# Exploring replacements in a nanobody against a Phd/YefM antitoxin

The target is a type II toxin-antitoxin system Phd/YefM family antitoxin from Micromonosporaceae.

Target sequence: MDNTVPIGLRPLVERHGEPVDVEDARARWSALVTAAEAGAITLITRDRYQWAALVPMSEVAEISPDLPTWPVSDARAKLGHLVGEVHNLDTRVQVLTRHRRPVAALIDPGVLVDRPEPADRLPAETLLRDGHRIELVFEPGRPGHVGPDGDVLEEPEDWFYAANAYDNRDNVIAVGVGDTLGEALLRLAAPPPVEPADNPPF

Starting nanobody, numbered sequentially rather than by an antibody scheme: QVQLQESGGGLVQPGGSLRLSCAASGSTSSIYVMGWYRQVPGKERELVATIFSSGKRLFADSARGRFTISRGNAKNTVYLQMNNLKPEDTAVYYCWSFNTSGGDGQTWGQGTQVTVSS

Predicted structure:
């Protein structure tokens, strides 16, 4: 780890990779913007003391017609200036466009520090914010039974944890199950519907 | 390693009944929960009913009062008895289970079509 990375930005380097200097970013600009459009986050630095993050548009908290916009090619030519404006908070967001369509943005990387990613939220938080109720349950299982002749009369069943989500009329809307309560809560979201169009079931 | 096989779907008139079956095979000793989802074309799958290994049953709004879920004698078969069927019950019905194997712990059947129409 390069000691010139500010301590507050080191979690972003571990998550998103080594920062790219402005000159190197210019050389690879089209590829970096394409990667950002596809969801990647790249840290860009000018001389190791000015910093910006190149992000997908999904990371822009508020989109308004007043945000500065730059065609991708123009932004390349002015990249050092744009990094400086974002770093100094002169302009909090610089929107990058292709054919007037927003594709990516430069933002202050501090906005990304300490902000939980939406994909890191527990399903339970979303359900609770939507006004649903969650019941946490330990299902104890049961021992089996063996008869006097050694015959198995009843197979044992293992215990597990369940998280059950209900709407305001007590109808079940989701169930999560696991060997720990944490697993049950993580699985509480409905099973993801793969659109398996033509995938054979097995 | 668990496989699920649905059966019992078909065409039925409004007000009629159908009984769906789901048979589990393979490594079935670790199944915690079995149940049913359904999917109307163009919509997301929705939960219909579940039955826990303890016998506890949970029902979604669409099923409440009209559908019953039960286990067969071998406990590796689950039934969905659907009564007083309505056109809005038309969907593909999927059996699913949670089990103890690694990964996400879920297994799905291939689906069976239920059509409620005059």
């Amino acid at each position: 780890m390069d000691n010139t990375v500010p301590i507050g930005l080191r979690p972003l380097v571990e998550r998103h990779g080594e920062p790219v200097d402005v000159e190197d970013a210019r050389a690879r600009w089209s590829a970096l913007v394409t990667a950002a459009e596809a969801g990647a986050i790249t840290l860009i630095t000018r001389d190791r003391y000015q910093w910006a993050a190149l992000v997908p548009m999904s990371e822009v908290a508020e989109i308004s017609p007043d945000l500065p916009t730059w065609p991708v090619s123009d932004a390349r030519a002015k990249l050092g200036h744009l990094v400086g404006e974002v770093h100094n908070l002169d302009t909090r967001v610089q929107v990058l466009t292709r054919h007037r369509r927003p594709v990516a943005a430069l933002i202050d990387p501090g906005v990304l520090v300490d902000r939980p990613e939406p994909a890191d939220r527990l399903p339970a938080e979303t359900l609770l914010r939507d006004g649903h109720r969650i019941e946490l349950v330990f299902e104890p299982g049961r021992p089996g039974h063996v008869g006097p002749d050694g015959d198995v009369l009843e197979e044992p069943e293992d215990w597990f944890y369940a998280a059950n989500a209900y709407d305001n009329r007590d109808n079940v809307i989701a169930v999560g199950v696991g060997d720990t309560l944490g697993e049950a809560l993580l699985r509480l979201a409905a099973p993801p519907p793969v659109e398996p169009a033509d995938n054979p079931p097995f | 390693q668990v496989q699920l096989q649905e059966s019992g779907g078909g065409l039925v008139q409004p007000g009629g009944s159908l009984r769906l079956s789901c048979a589990a095979s393979g490594s079935t000793s670790s199944i915690y929960v079995m149940g049913w989802y359904r999917q109307v074309p163009g919509k997301e799958r929705e939960l219909v009913a579940t039955i826990f290994s303890s016998g506890k049953r949970l029902f979604a709004d669409s099923a409440r009062g009209r559908f019953t879920i039960s286990r067969g004698n071998a406990k590796n078969t689950v039934y969905l008895q659907m009564n007083n069927l309505k056109p809005e019950d038309t969907a593909v019905y999927y059996c699913w289970s949670f089990n103890t194997s690694g990964g996400d712990g879920q297994t799905w059947g291939q689906g069976t079509q239920v059509t409620v129409s005059s």

All structures and binding outcomes here are computed predictions, not laboratory measurements.

## 1. Position 32

Changing the binder's tyrosine 32 to alanine, in CDR1, is predicted to improve binding, and the variant becomes the running best. Tyr32 rests against target Phe160 and Val177 and hydrogen bonds to Asp179, whereas Ala32 keeps only the Phe160 contact. Lost contacts do not explain a gain, though the bulky ring may fit awkwardly here.

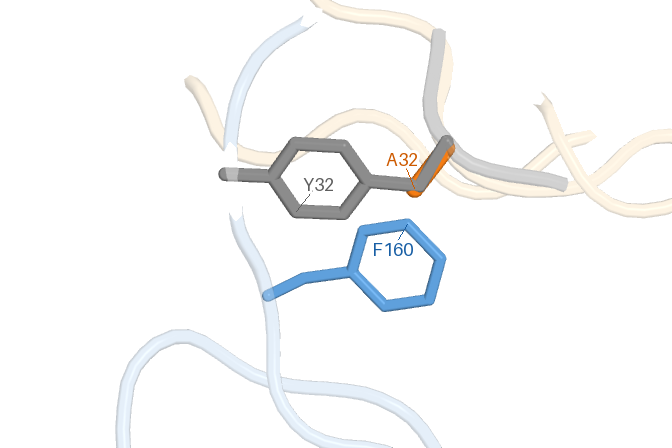
Tyrosine 32 to alanine beside target Phe160, overlaid in the new pose, with the old side chain gray, the new one orange and the target blue. Here and below, any dashes link polar atoms that lie close in one sampled model; the discussion ignores those that don't recur across predictions.

## 2. Positions 52 and 100

This trial combines phenylalanine 52 to isoleucine in CDR2 with threonine 100 to arginine in CDR3. It ranks lower than the running best and is dropped.

Binder Phe52 spreads across Glu139, Phe160, Ala162 and Val175 on the target's strands, but Ile52 reaches only the first two. Binder Arg100 keeps threonine's contact with target Phe160 and adds salt bridges to Asp158 and Asp179. Losing the ring's coverage may outweigh these charge pairs, although contacts also shift elsewhere and neither replacement is tested alone.

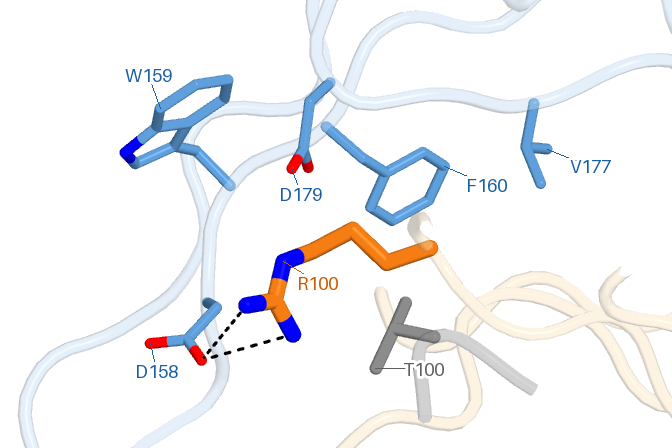
Threonine 100 to arginine, with target Asp158, Phe160 and Asp179.

## 3. Position 56

With lysine 56 to glutamate in CDR2, the design is far less likely to bind, by the model, so the running best stands. Binder Lys56 forms a salt bridge with target Glu135, while the variant cannot be placed reliably. Reversing the charge probably turns attraction into repulsion near target Glu135 and Glu139.

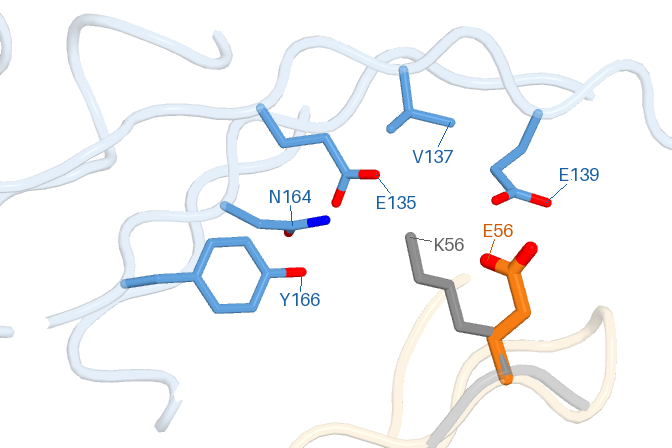
Lysine 56 to glutamate, overlaid on the earlier pose near target Glu135 and Glu139.

## 4. Position 29

Serine 29 to threonine, in CDR1, scores about level with the running best and is not kept. Binder Ser29 only grazes target Asp158, and Thr29 makes no lasting contact. An extra methyl group seems to matter little at this edge of the interface.

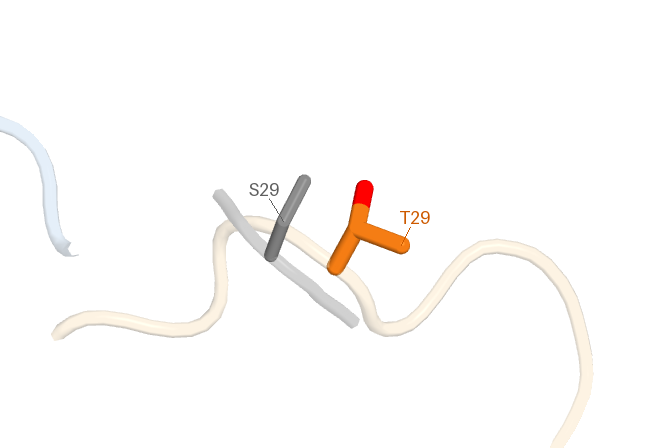
Serine 29 to threonine, with no target residue close enough to show.

## 5. Positions 103 and 104

Together, glycine 103 to glutamine and aspartate 104 to glutamine are predicted to impair binding severely, and both are discarded. The original CDR3 residues merely brush Arg187 on a target helix, and the variant has no dependable pose. Such light contacts do not explain the drop. The loop's shape may rely on glycine's flexibility or on the aspartate.

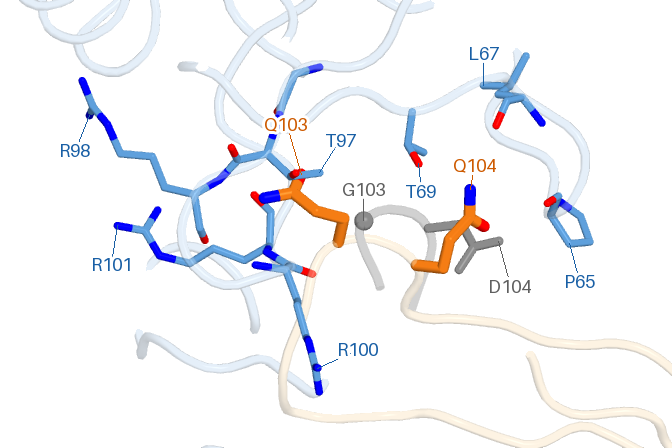
Glycine 103 to glutamine and aspartate 104 to glutamine, overlaid on the earlier pose, with target Leu67, Arg98, Arg100 and Arg101.

## 6. Position 59

Predicted binding is essentially unchanged by phenylalanine 59 to tyrosine in CDR2, so phenylalanine stays. Both residues form a backbone-to-backbone hydrogen bond with target Val172. That bond does not use the side chain, which is probably why the added hydroxyl is tolerated.

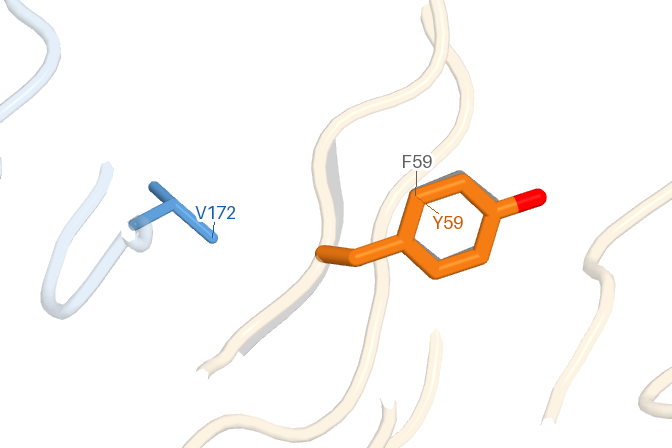
Phenylalanine 59 to tyrosine beside target Val172.

## 7. Positions 53, 56 and 103

Serine 53 to leucine and lysine 56 to serine in CDR2 come with glycine 103 to threonine in CDR3. The combination scores far below the running best and is set aside.

Before the change, binder Ser53 lightly touches target Arg142, Glu157 and Phe160, and binder Gly103 skims target Arg187. The variant's placement is too uncertain to give contacts, but serine cannot reproduce lysine's salt bridge to target Glu135. That loss, added bulk at 53 or a stiffer CDR3 could each contribute.

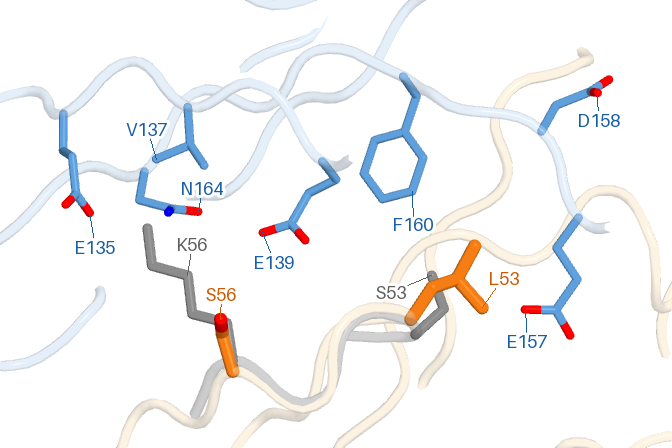
Serine 53 to leucine and lysine 56 to serine, with target Glu135, Glu139, Glu157 and Phe160.

## 8. Position 32

Alanine 32 to glutamine ranks about the same as the running best, which retains alanine. Binder Gln32 keeps the contact with target Phe160 and also reaches Asp158. Elsewhere, the binder gains packing against target Val177, Pro192 and Pro193, while its Phe98 loses target Arg187. Position 32 apparently has room for a longer, flexible side chain, so tyrosine's drawback may be its rigid ring.

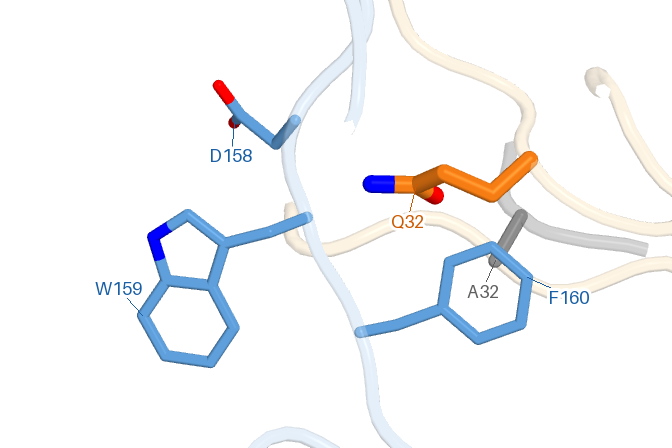
Alanine 32 to glutamine, with target Asp158, Trp159 and Phe160.

## 9. Positions 52 and 102

Pairing phenylalanine 52 to histidine with glycine 102 to isoleucine gives a design predicted to bind much more weakly. Neither is carried forward.

No convincing bound arrangement emerges. Histidine is smaller and more polar than phenylalanine, and may suit the hydrophobic patch of target Phe160, Ala162 and Val175 poorly. Binder Gly102 has no consistent target contact, but a branched residue there could also distort CDR3.

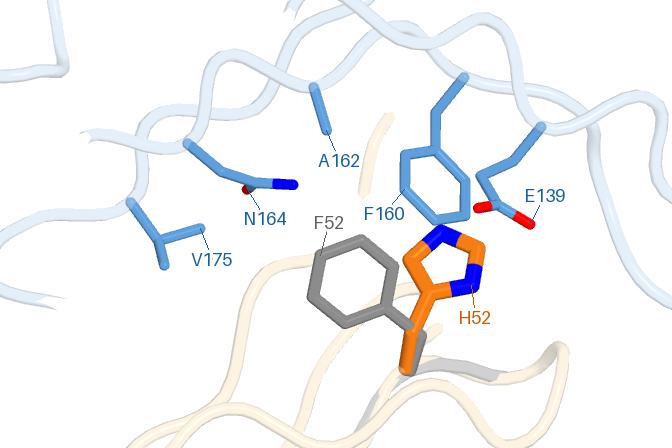
Phenylalanine 52 to histidine, overlaid on the earlier pose by target Phe160, Ala162 and Val175.

## 10. Positions 50, 58 and 59

CDR2 receives threonine 50 to isoleucine, leucine 58 to phenylalanine and phenylalanine 59 to histidine. The result ranks far lower, leaving the running best in place.

Binder Thr50 sits just within reach of target Val175, binder Leu58 nestles against target Asn164, Tyr166 and Val172, and binder Phe59 bonds to the backbone of that same valine. The model cannot settle on a position for the variant. Larger residues at 50 and 58 may crowd this close approach, though the histidine could share the blame.

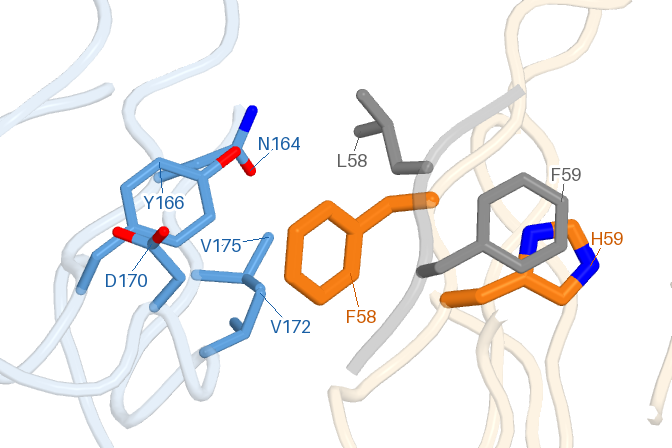
Leucine 58 to phenylalanine and phenylalanine 59 to histidine, with target Asn164, Tyr166 and Val172.

## 11. Positions 54 and 59

By the model, serine 54 to glycine plus phenylalanine 59 to asparagine makes binding far less likely, and the pair is dropped. The variant lacks a trustworthy pose. Glycine removes the hydroxyl with which binder Ser54 hydrogen bonds to target Glu139. Asparagine could in principle keep the backbone bond to target Val172, but losing the ring may weaken the support for CDR2.

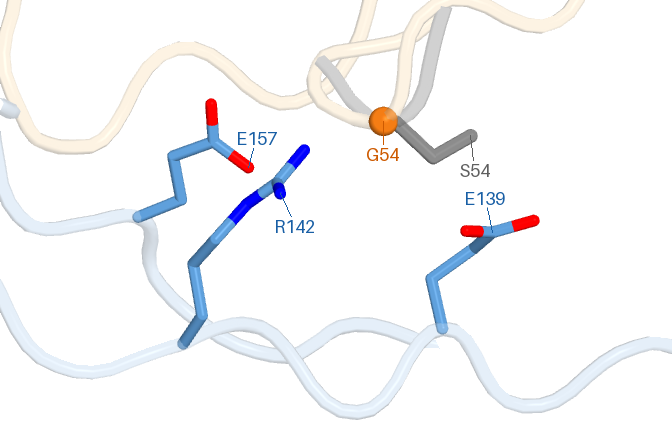
Serine 54 to glycine, overlaid on the earlier pose near target Glu139, Arg142 and Glu157.

## 12. Position 52

On its own, phenylalanine 52 to leucine scores below the running best and is not adopted. Phenylalanine covers target Glu139, Phe160, Ala162 and Val175, while the leucine variant cannot be positioned with confidence. Hydrophobicity alone thus seems insufficient. A preference for a broad, nonpolar ring would also fit the isoleucine and histidine trials.

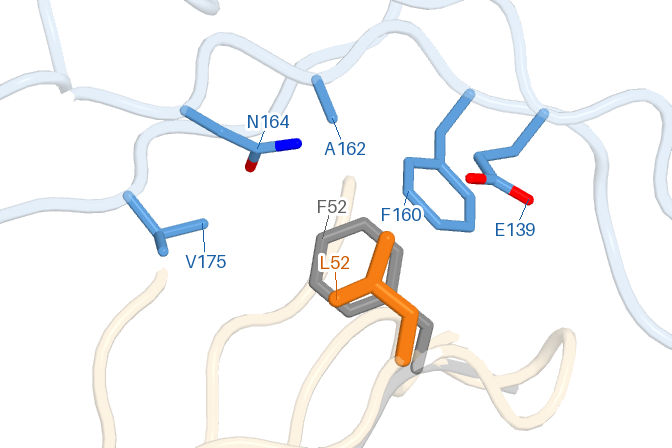
Phenylalanine 52 to leucine, with target Glu139, Phe160, Ala162 and Val175.

## 13. Positions 98 and 99

With phenylalanine 98 to methionine and asparagine 99 to lysine in CDR3, the nanobody is predicted to bind more tightly. It becomes the running best, with Ala32 retained.

Binder Met98 keeps the packing against target Val177 and Arg187 and adds Gly176. Binder Lys99 makes a backbone hydrogen bond to target Arg187, where asparagine has no stable contact. Elsewhere, the binder's Ala32, Lys75 and Thr100 gain contacts with target Val177, Glu154 and Gly178 respectively, while its Phe52 loses target Glu139. Flexible methionine may let the loop settle closer, and lysine may suit the acidic target, but their effects cannot be separated.

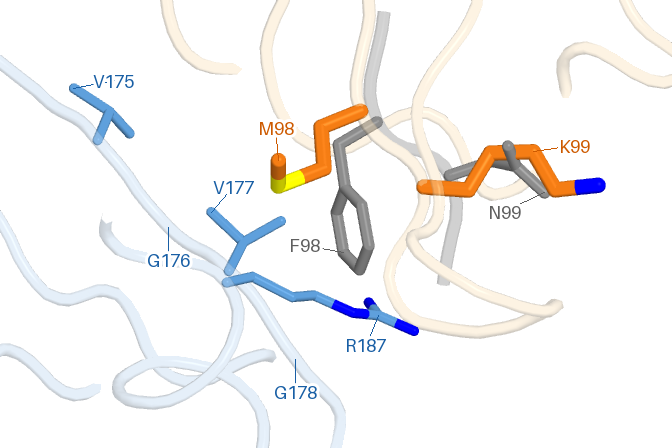
Phenylalanine 98 to methionine and asparagine 99 to lysine, with target Gly176, Val177 and Arg187.

## 14. Positions 50, 57 and 100

Threonine 50 to valine and arginine 57 to proline in CDR2 accompany threonine 100 to isoleucine in CDR3. The variant ranks higher, and all three enter the running best.

Binder position 50 still only grazes target Val175, and 57 has no persistent contact before or after. At 100, threonine lies against target Phe160 and Gly178 and hydrogen bonds to Asp179. Isoleucine instead lies against target Asp158, Phe160 and Asp179 and pairs backbone to backbone with Asp179. Its backbone bond to target Arg187 remains, and binder Gly102 gains one too.

A better seated CDR3 is a plausible cause, although valine or proline may help shape CDR2. Meanwhile, the binder's Ser54, Lys56 and Lys75 lose their links to target Glu139, Glu135 and Glu154, suggesting that these links are dispensable in this design.

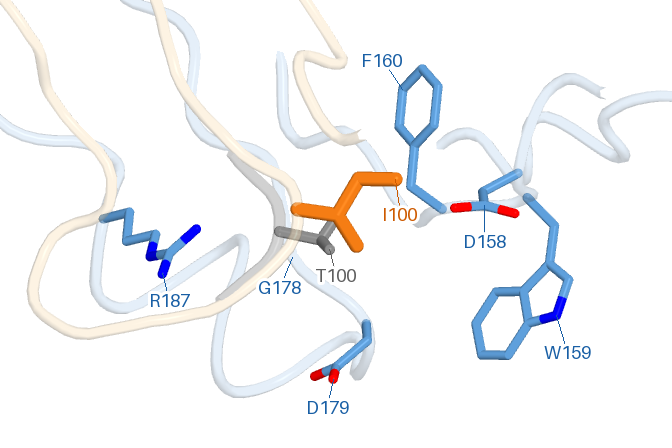
Threonine 100 to isoleucine, with target Asp158, Phe160, Asp179 and Arg187.

## 15. Positions 58 and 104

Leucine 58 to methionine with aspartate 104 to serine is predicted to impair binding, so the running best is unchanged. Binder Met58 keeps leucine's contacts with target Asn164 and Val172 and adds Tyr166. Binder Ser104 preserves the backbone bond to target Arg187, while binder Leu47 loses target Ala174. These small shifts do not clearly explain the decline.

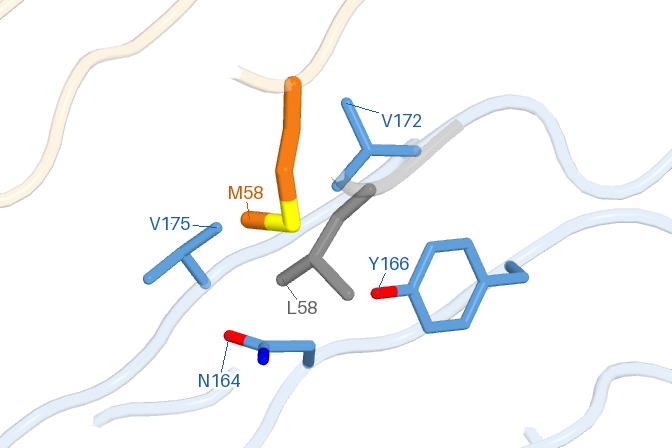
Leucine 58 to methionine, with target Asn164, Tyr166 and Val172.

## 16. Positions 29, 100 and 101

Serine 29 to lysine, isoleucine 100 to lysine and serine 101 to asparagine together score on a par with the running best and are not kept.

Binder Lys29 trades a glancing contact for a salt bridge to target Glu155. Binder Lys100 retains isoleucine's backbone bonds and much of its packing, adding a salt bridge to target Asp158 and a hydrogen bond to the Trp159 backbone. Position 101 stays peripheral, and the binder's Leu47 and Gly102 lose their contacts with target Ala174 and Arg187. Those losses, or the cost of stripping water from charged groups, may offset the new bonds.

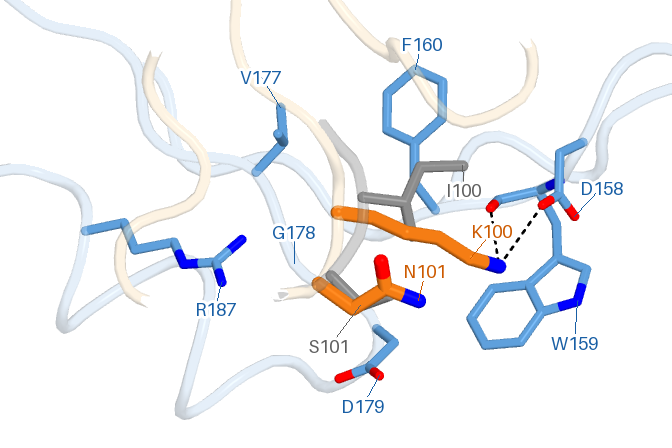
Isoleucine 100 to lysine and serine 101 to asparagine, with target Asp158, Trp159, Asp179 and Arg187.

## What the predictions favor

The overall best is the design from trial 14: QVQLQESGGGLVQPGGSLRLSCAASGSTSSIAVMGWYRQVPGKERELVAVIFSSGKPLFADSARGRFTISRGNAKNTVYLQMNNLKPEDTAVYYCWSMKISGGDGQTWGQGTQVTVSS

It carries tyrosine 32 to alanine, threonine 50 to valine, arginine 57 to proline, phenylalanine 98 to methionine, asparagine 99 to lysine and threonine 100 to isoleucine. It ranks far higher than the starting design, and its interface is predicted with moderate confidence.

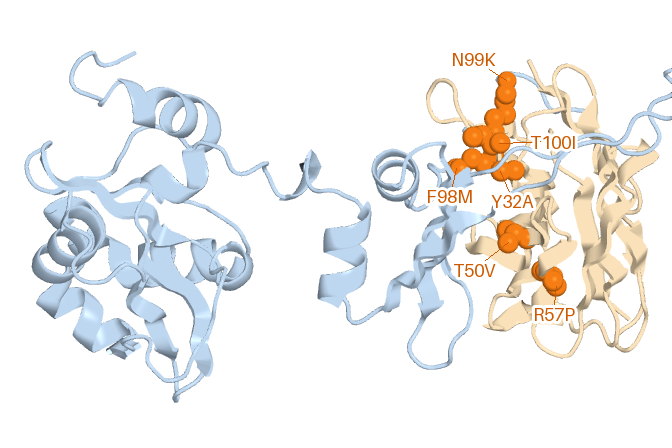
The final complex, with the target pale blue, the binder pale orange and the side chains that differ from the start as orange spheres.

The predictions favor a binder that covers the nonpolar face of the target's strands, around Phe160, Ala162, Val175 and Val177. Phenylalanine is preferred at binder position 52, and alanine or glutamine over tyrosine at 32. In CDR3, they favor Met98 with Lys99, and a side chain at 100 with enough hydrocarbon to lie on target Phe160, such as isoleucine or lysine. The loop's backbone supplies hydrogen bonds to target Asp179 and Arg187. Binder Val50 and Pro57 are supported only in combination with Ile100.

Around target Val172, the favored arrangement has binder Leu58 beside a backbone bond from phenylalanine or tyrosine at 59. The framework also contributes, though no trial tests it. Binder Leu47 covers target residues 172 to 174, binder Asp61 and Arg64 hydrogen bond to target Asn171, and binder Tyr37 and Trp108 meet target Pro191.

The predictions argue most directly against glutamate at binder position 56 and against giving up Phe52. Combined trials also suggest caution about replacing Gly102, Gly103, Asp104 or Leu58, or putting histidine or asparagine at 59. Extra salt bridges do not reliably improve predicted binding, even against this acidic surface.